The starting design is a 114-residue nanobody that sits against a largely helical face of its target, a stress-response A/B barrel domain-containing protein from Actinomycetes.

Target: MIVHTLIYRFPETTRAEDLDAFFAAARELVVSTGLMTGFDVKPHLMLPADERARGMTAAYIVQFACDDLEALAKFSELPAVFDFITDWKERLGFEAAYANHEQLDLTPASYCTLPGDDPRTPSRTSRSDGAPGPTSRVESQ

Starting design: QVQLVESGGGLVQVGGSLRLSCVVSGSVSISLRTGWYRQAPGKRREMVADIRTSGRIDYAGSVKGRFTISRDNAKKTSYLQMNNVKPEDTGVYYCRLLYSGAYWGQGTQVTVSS

A model of the two together, with the target as the first chain:
């Protein structure tokens, strides 16, 4: 399973209803393609340590998933996706970073100490055709 | 799979009003970039009105203040309200949606008579 993760930072002046409209439109786009198997968005959980962070803190994280890199590449090349990113970035002025990755395994390694109870072995996905990850089409305007 | 069907064209007197509709069917979002274009005889197809995915609306200068584009998400329908029409508004009006490429309706004829 391949996951596309985005993290967003919005200008402090961004209205809550504009954020709601943005993520609702994003969800509708992703789901309507039929190329993705899931979509979720969560806000950043604030900590006092954020004031001491040496880097940027994001405001929201989005993830959506698909079966393989071929599906993600196809999604990334839709003109509608390019339009969505361009138009909403123009309206809201957000910054975003993304990564395409295999599904993370957050299960503690030492938790599986019982003999014969856990068939799980760390492994790579078996589905790889050597295709590069999806690319942004921003420069193609 | 994705289909656009325009309706509402016809004969209208100068200074009159007409409302065009475009129903979008298929597995696509109506929140995609949609627009109205027109083609007069012997001329190139030109943009009339456009709604961006973010909701930004742009009009051709020749129709600004007279035409209004809108959409109804529940009905998956785009509208072009044409007010104070002029003879130069005569032509075939096309609905356009951008998804995996440009999708066009078959067009609806608008004829402005004096």
């Amino acid at each position: 399973m391949i996951v596309h993760t985005l993290i967003y930072r919005f200008p402090e002046t961004t209205r809550a209803e504009d954020l709601d409209a943005f993520f609702a439109a994003a969800r509708e786009l992703v789901v309507s393609t039929g190329l993705m198997t899931g979509f979720d968005v969560k806000p950043h959980l604030m900590l006092p340590a954020d004031e001491r962070a040496r880097g940027m803190t994001a405001a929201y994280i989005v993830q959506f998933a698909c079966d393989d890199l071929e599906a993600l590449a196809k999604f990334s090349e839709l003109p509608a996706v390019f339009d969505f990113i361009t138009d909403w970035k123009e309206r809201l002025g957000f910054e975003a970073a993304y990564a395409n990755h295999e599904q993370l395994d957050l299960t503690p390694a030492s938790y599986c100490t019982l003999p014969g109870d856990d068939p799980r072995t760390p492994s790579r996905t078996s589905r790889s055709d050597g295709a590069p990850g999806p690319t942004s089409r921003v420069e193609s305007q | 799979q994705v289909q656009l069907v325009e309706s509402g064209g016809g004969l209208v007197q100068v200074g009159g009003s007409l409302r065009l509709s475009c129903v979008v069917s298929g597995s696509v979002s109506i929140s995609l970039r949609t627009g109205w274009y027109r083609q007069a005889p012997g001329k190139r197809r030109e943009m009339v009105a456009d709604i961006r995915t973010s909701g930004r609306i742009d009009y051709a200068g020749s129709v600004k203040g007279r035409f209004t584009i809108s959409r109804d998400n529940a009905k998956k329908t785009s509208y072009l309200q044409m007010n104070n029409v002029k003879p130069e508004d005569t032509g075939v009006y096309y609905c356009r949606l951008l998804y995996s490429g440009a999708y066009w309706g078959q067009g609806t004829q608008v004829t402005v008579s004096s």

Numbering runs sequentially along each chain, without an antibody scheme. In the binder's CDR1 loop, Ser29 and Ser31 hydrogen-bond to target Glu28. In CDR2, Arg52, Thr53, Ser54 and Arg56 meet the target helix spanning Phe84 to Arg91. In CDR3, Leu98 rests on target Pro79, and Tyr99 makes a backbone hydrogen bond with target Ala80. All structures and binding effects here are computed and would need experiments to confirm them.

## Trial 1: Ser100

Lysine in place of Ser100 reduces predicted binding relative to the starting design. The serine only grazes target Leu78 and Pro79, and the variant has no reliable pose, so contacts do not explain the loss. Serine stays.

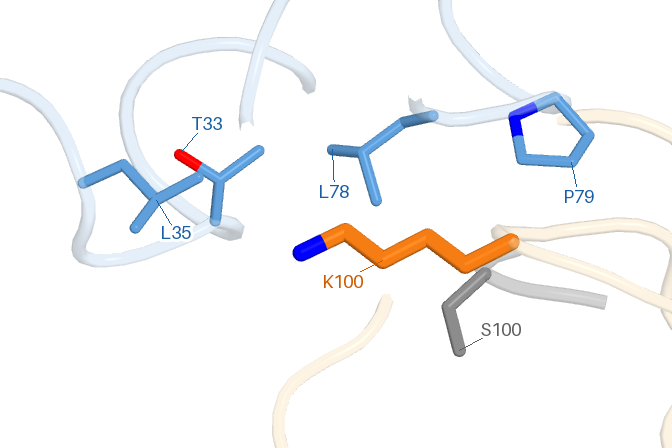
Lysine in place of Ser100, overlaid on the earlier pose near target Leu78 and Pro79, with the old side chain gray, the new orange and the target blue. Each close-up shows one of several predicted models, with close polar atoms joined by dashes; some don't hold up in repeat predictions, and the text doesn't count them.

## Trial 2: Ser54

Histidine in place of Ser54 is modeled next, and it appears to impair binding. The serine nestles against target Asp87, Trp88 and Arg91, with a backbone hydrogen bond to the last. The variant cannot be placed confidently, perhaps because a ring needs more room, and is dropped.

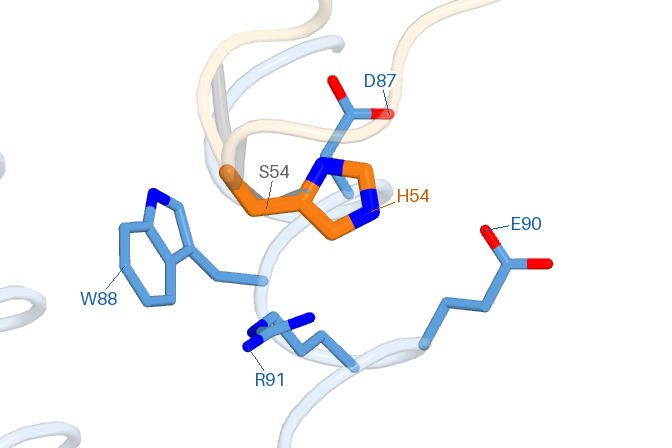
Histidine in place of Ser54, beside target Asp87, Trp88 and Arg91.

## Trial 3: Arg52 and Leu98

With tyrosine in place of Arg52 and glutamate in place of Leu98, the predicted consequence is weakened binding. Tyrosine cannot reproduce the arginine's salt bridges to target Asp87 and Glu90, and glutamate puts a charge where leucine touched target Pro79. The new pose is uncertain and either mutation could be responsible. Neither is kept.

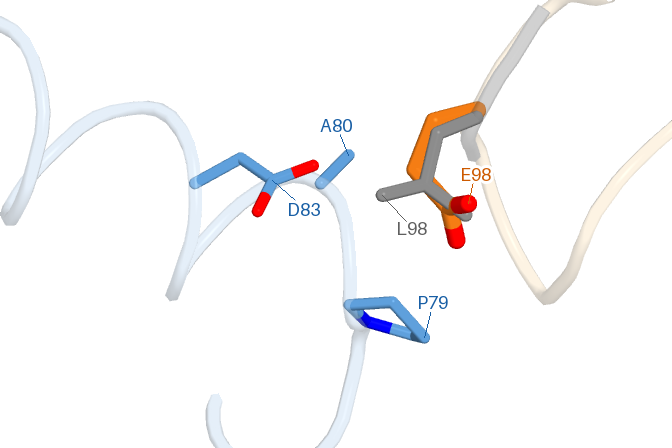
Glutamate in place of Leu98, near target Pro79, Ala80 and Asp83.

## Trial 4: Ser29

The variant with arginine in place of Ser29 is expected to lose much of its affinity. The serine lies against target Glu28 and hydrogen-bonds to it. Arginine offers a complementary charge but yields no dependable pose, suggesting that fit matters more here. Serine remains.

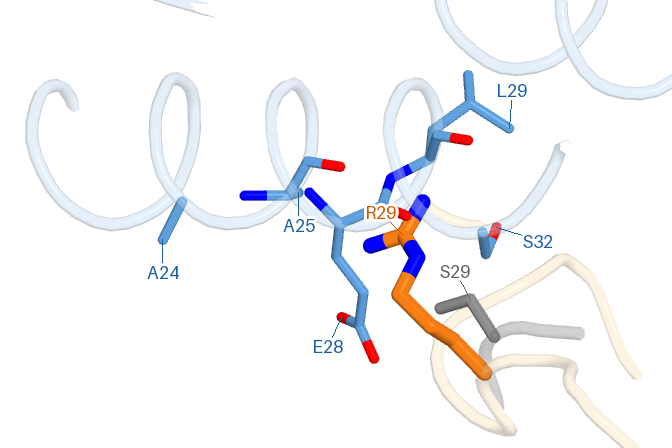
Arginine in place of Ser29, overlaid on the earlier pose near target Glu28 and Ser32.

## Trial 5: Ser100

Swapped into the starting design, leucine in place of Ser100 severely impairs predicted binding. Target Leu78 and Pro79, which the serine just brushes, might seem natural hydrophobic partners, but no convincing complex emerges. The mutation is discarded.

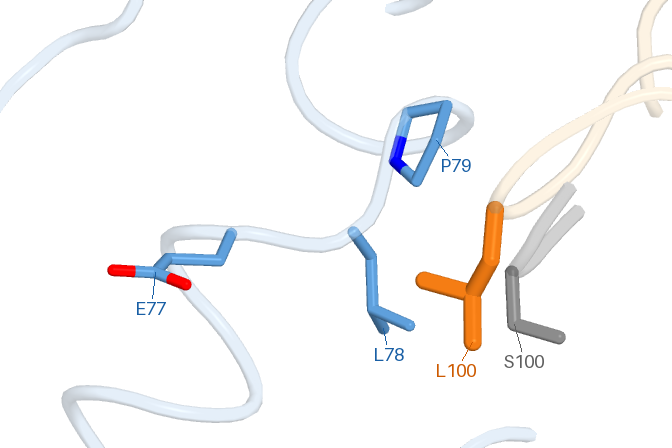
Leucine in place of Ser100, overlaid on the earlier pose near target Leu78 and Pro79.

## Trial 6: Ser27

Glycine in place of Ser27 seems to help binding in the prediction. Both residues hardly reach target Ser32, so direct contacts offer no explanation, though glycine's backbone freedom may let CDR1 settle more comfortably. This becomes the best design so far.

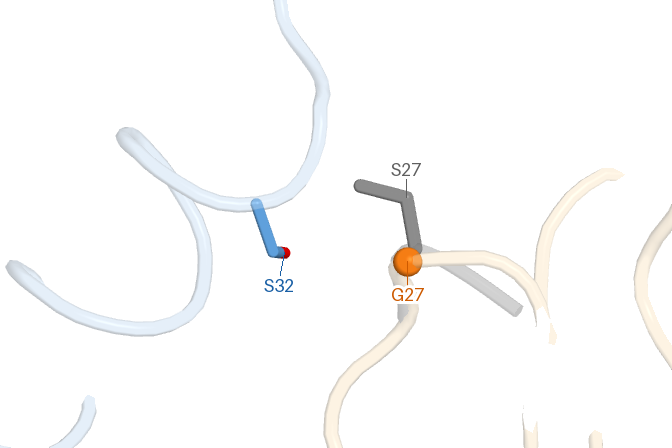
Glycine in place of Ser27, near target Ser32.

## Trial 7: Tyr99

Lysine in place of Tyr99 sharply reduces computed binding relative to the best design so far. Besides its backbone bond to target Ala80, the tyrosine leans on target Thr33 and Leu78. The variant finds no clear pose, possibly because charge suits this uncharged patch poorly. Tyrosine stays.

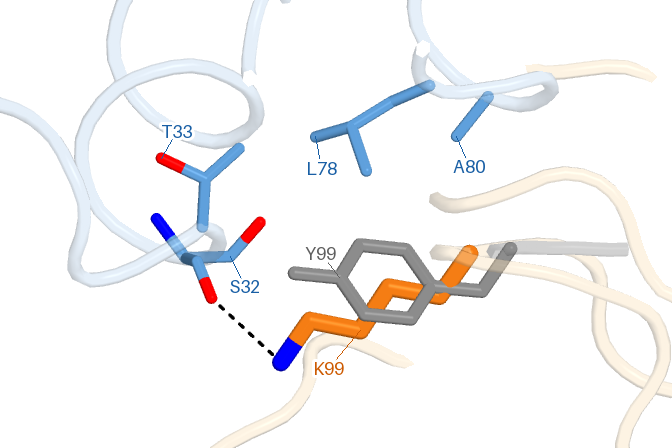
Lysine in place of Tyr99, near target Thr33, Leu78 and Ala80.

## Trial 8: Thr53 and Tyr99

Modeled together, glycine in place of Thr53 and aspartate in place of Tyr99 appear to impair binding greatly. Glycine removes a side chain that touches target Phe84 and hydrogen-bonds to target Asp87, while aspartate again puts charge at binder position 99. The pose is unresolved and the effects cannot be separated. Both are dropped.

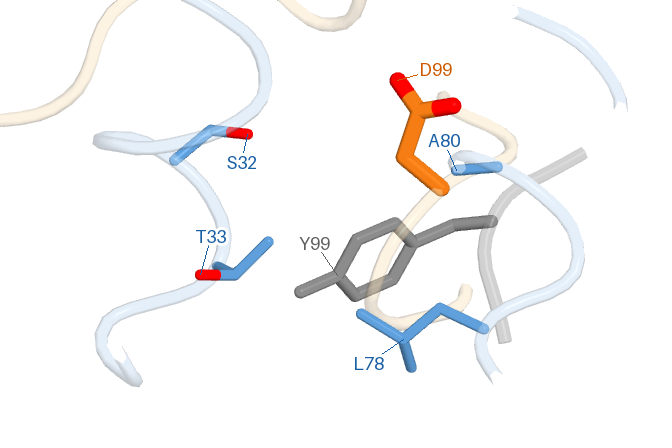
Aspartate in place of Tyr99, near target Thr33, Leu78 and Ala80.

## Trial 9: Thr53 and Ser54

The predicted consequence of asparagine in place of Thr53 and leucine in place of Ser54 is much weaker binding. The original pair fits closely against target Phe84, Asp87, Trp88 and Arg91. The larger pair may crowd that helix, gives no trustworthy pose and is not kept.

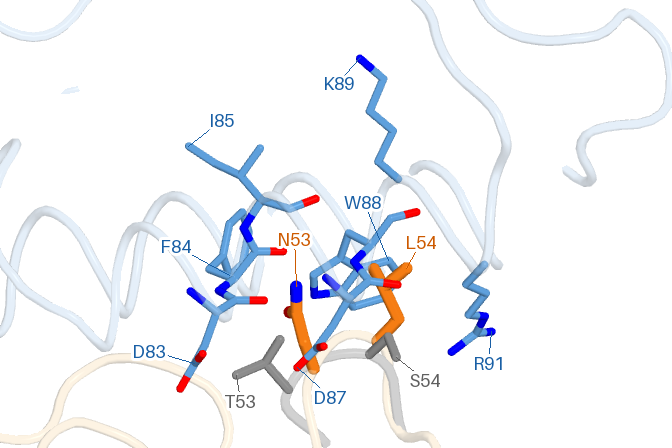
Asparagine in place of Thr53 and leucine in place of Ser54, overlaid on the earlier pose near target Phe84, Asp87 and Trp88.

## Trial 10: Ser54

With only leucine in place of Ser54, the design is expected to lose affinity heavily. No reliable pose replaces the serine's fit against target Asp87, Trp88 and Arg91. Leucine alone could therefore account for the previous result, although that does not clear the asparagine. Serine is retained.

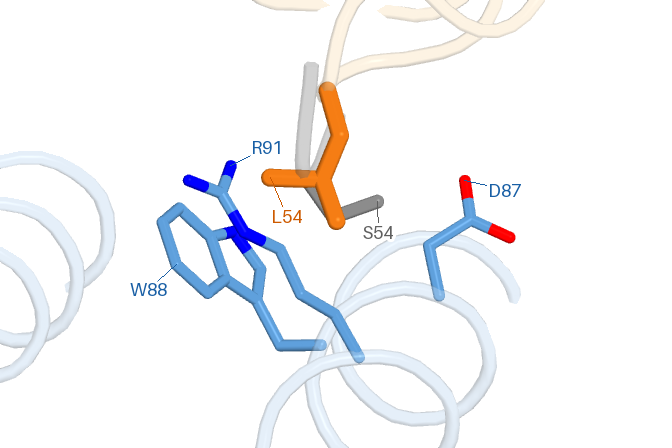
Leucine in place of Ser54, beside target Asp87, Trp88 and Arg91.

## Trial 11: Tyr99

Introduced into the best design so far, leucine in place of Tyr99 boosts predicted binding. It keeps the contact with target Thr33 and the backbone bond to target Ala80, but gives up target Leu78.

Elsewhere, binder Val28 and Ser29 now engage target Ser32, and binder Leu32 meets target Leu29. Binder Arg52 loses its salt bridge to target Asp87, and binder Ser54 its packing against target Asp87 and Arg91. A smaller, uncharged side chain may let the nanobody settle toward CDR1. Leucine is carried forward.

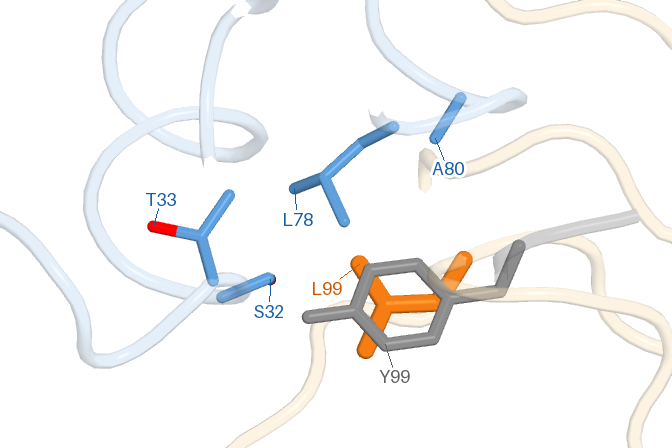
Leucine in place of Tyr99, near target Thr33, Leu78 and Ala80.

## Trial 12: Thr53 and Leu98

Serine in place of Thr53, together with asparagine in place of Leu98, seems to help modeled binding. Serine keeps the threonine's current hydrogen bond to target Trp88, but loses target Phe84 and Asp87. Asparagine trades packing against target Pro79, Ala80 and Asp83 for a hydrogen bond to that aspartate, a natural partner for an amide.

Binder Arg52 regains its salt bridge, and binder Ser54 recovers its packing while losing hydrogen bonds to target Asp87. Both mutations are kept, though neither can be credited alone.

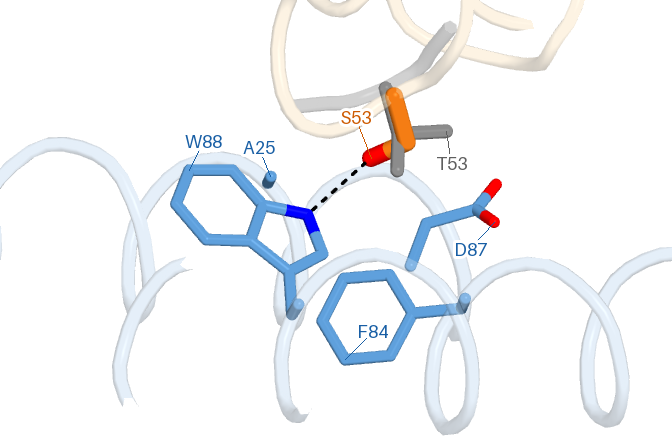
Serine in place of Thr53, near target Phe84, Asp87 and Trp88.

## Trial 13: Gly27 and Asn98

Restoring serine in place of Gly27 and leucine in place of Asn98 reduces predicted binding. Leucine recovers its packing but cannot supply the hydrogen bond to target Asp83, while the serine stays peripheral. Binder Val28 and Ser29 lose target Ser32, and CDR2 contacts rearrange. Either reversal could be responsible, and neither is adopted.

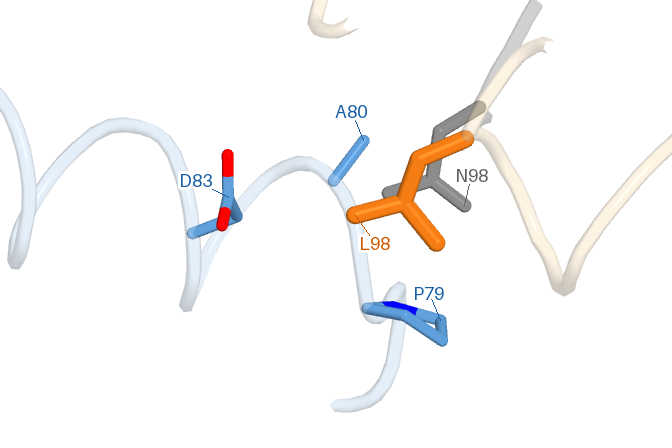
Leucine in place of Asn98, near target Pro79, Ala80 and Asp83.

## Trial 14: Ser29

Here the modeled mutation is threonine in place of Ser29, and it appears to impair binding. Threonine still touches target Glu28, but the hydrogen bonds to target Glu28 and Ser32 disappear. Its extra methyl group may disturb their geometry. Serine stays.

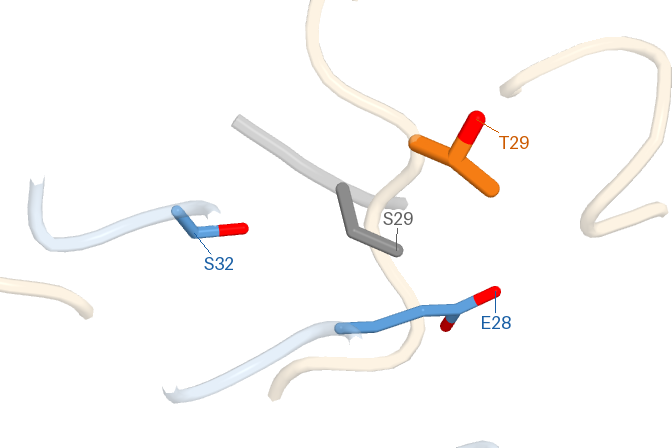
Threonine in place of Ser29, beside target Glu28 and Ser32.

## Trial 15: Ser54

For arginine in place of Ser54, the computed consequence is greatly weakened binding. The serine fits against target Asp87, Trp88 and Arg91, whereas arginine gives no credible pose despite the nearby acids. As with histidine and leucine, size is the likely obstacle. The mutation is dropped.

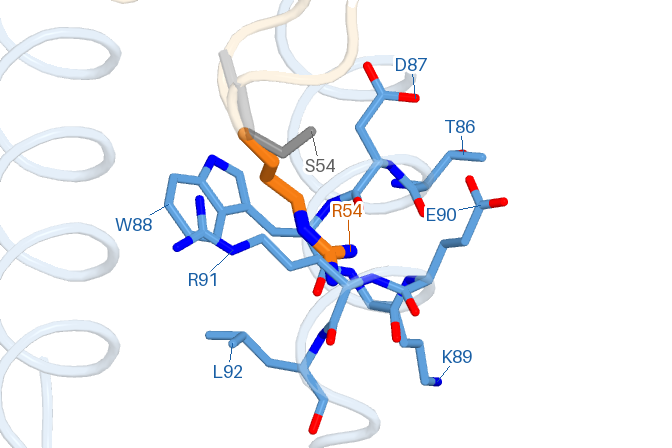
Arginine in place of Ser54, overlaid on the earlier pose near target Asp87, Trp88 and Arg91.

## Trial 16: Ser100

The variant with aspartate in place of Ser100 is expected to gain affinity. Like serine, aspartate only skims target Leu78 and Pro79, and binder Ser31 loses its hydrogen bond to target Glu28, so contacts do not explain the gain. Comparison with lysine and leucine suggests a preference for short, polar side chains. Aspartate is kept.

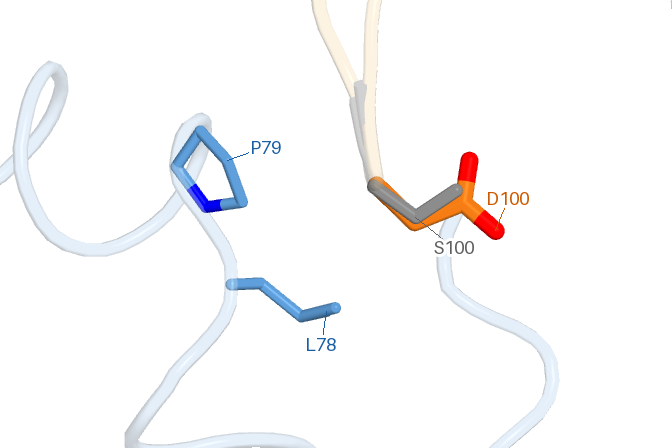
Aspartate in place of Ser100, near target Leu78 and Pro79.

## What this target wants

Best design overall: QVQLVESGGGLVQVGGSLRLSCVVSGGVSISLRTGWYRQAPGKRREMVADIRSSGRIDYAGSVKGRFTISRDNAKKTSYLQMNNVKPEDTGVYYCRLNLDGAYWGQGTQVTVSS

It carries Gly27, Ser53, Asn98, Leu99 and Asp100. Its predicted binding is far better than the starting design's, with moderate confidence in the modeled interface.

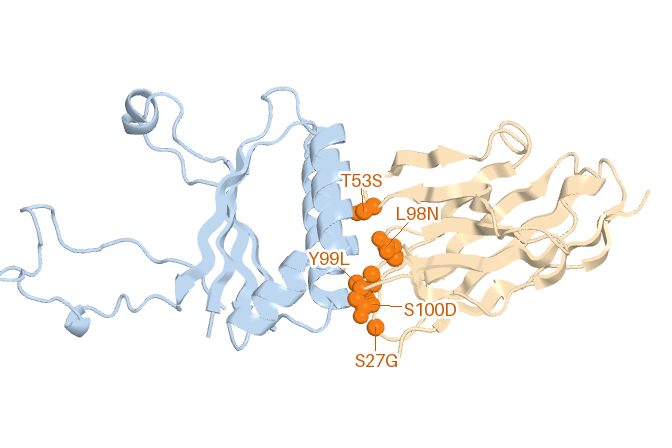
The final complex, with the target pale blue, the binder pale orange and side chains that differ from the start as orange spheres.

The predictions favor small polar residues where the binder presses against the helices: Ser29 at target Glu28 and Ser32, Ser53 at target Trp88, and Ser54 among target Asp87, Trp88 and Arg91. Binder Arg33, Arg52 and Arg56 pair with target Asp83, Asp87 and Glu90 respectively, and binder Asn98 adds a hydrogen bond to target Asp83. Nonpolar packing comes from binder Val28, Leu32 and Leu99, against the patch formed by target Leu29, Ser32 and Thr33.

At the binder's rim, the predictions favor glycine at 27 and aspartate at 100. They argue against enlarging Ser29 or Ser54, even to match a charge, against charge at 99, and against long or hydrophobic side chains at 100.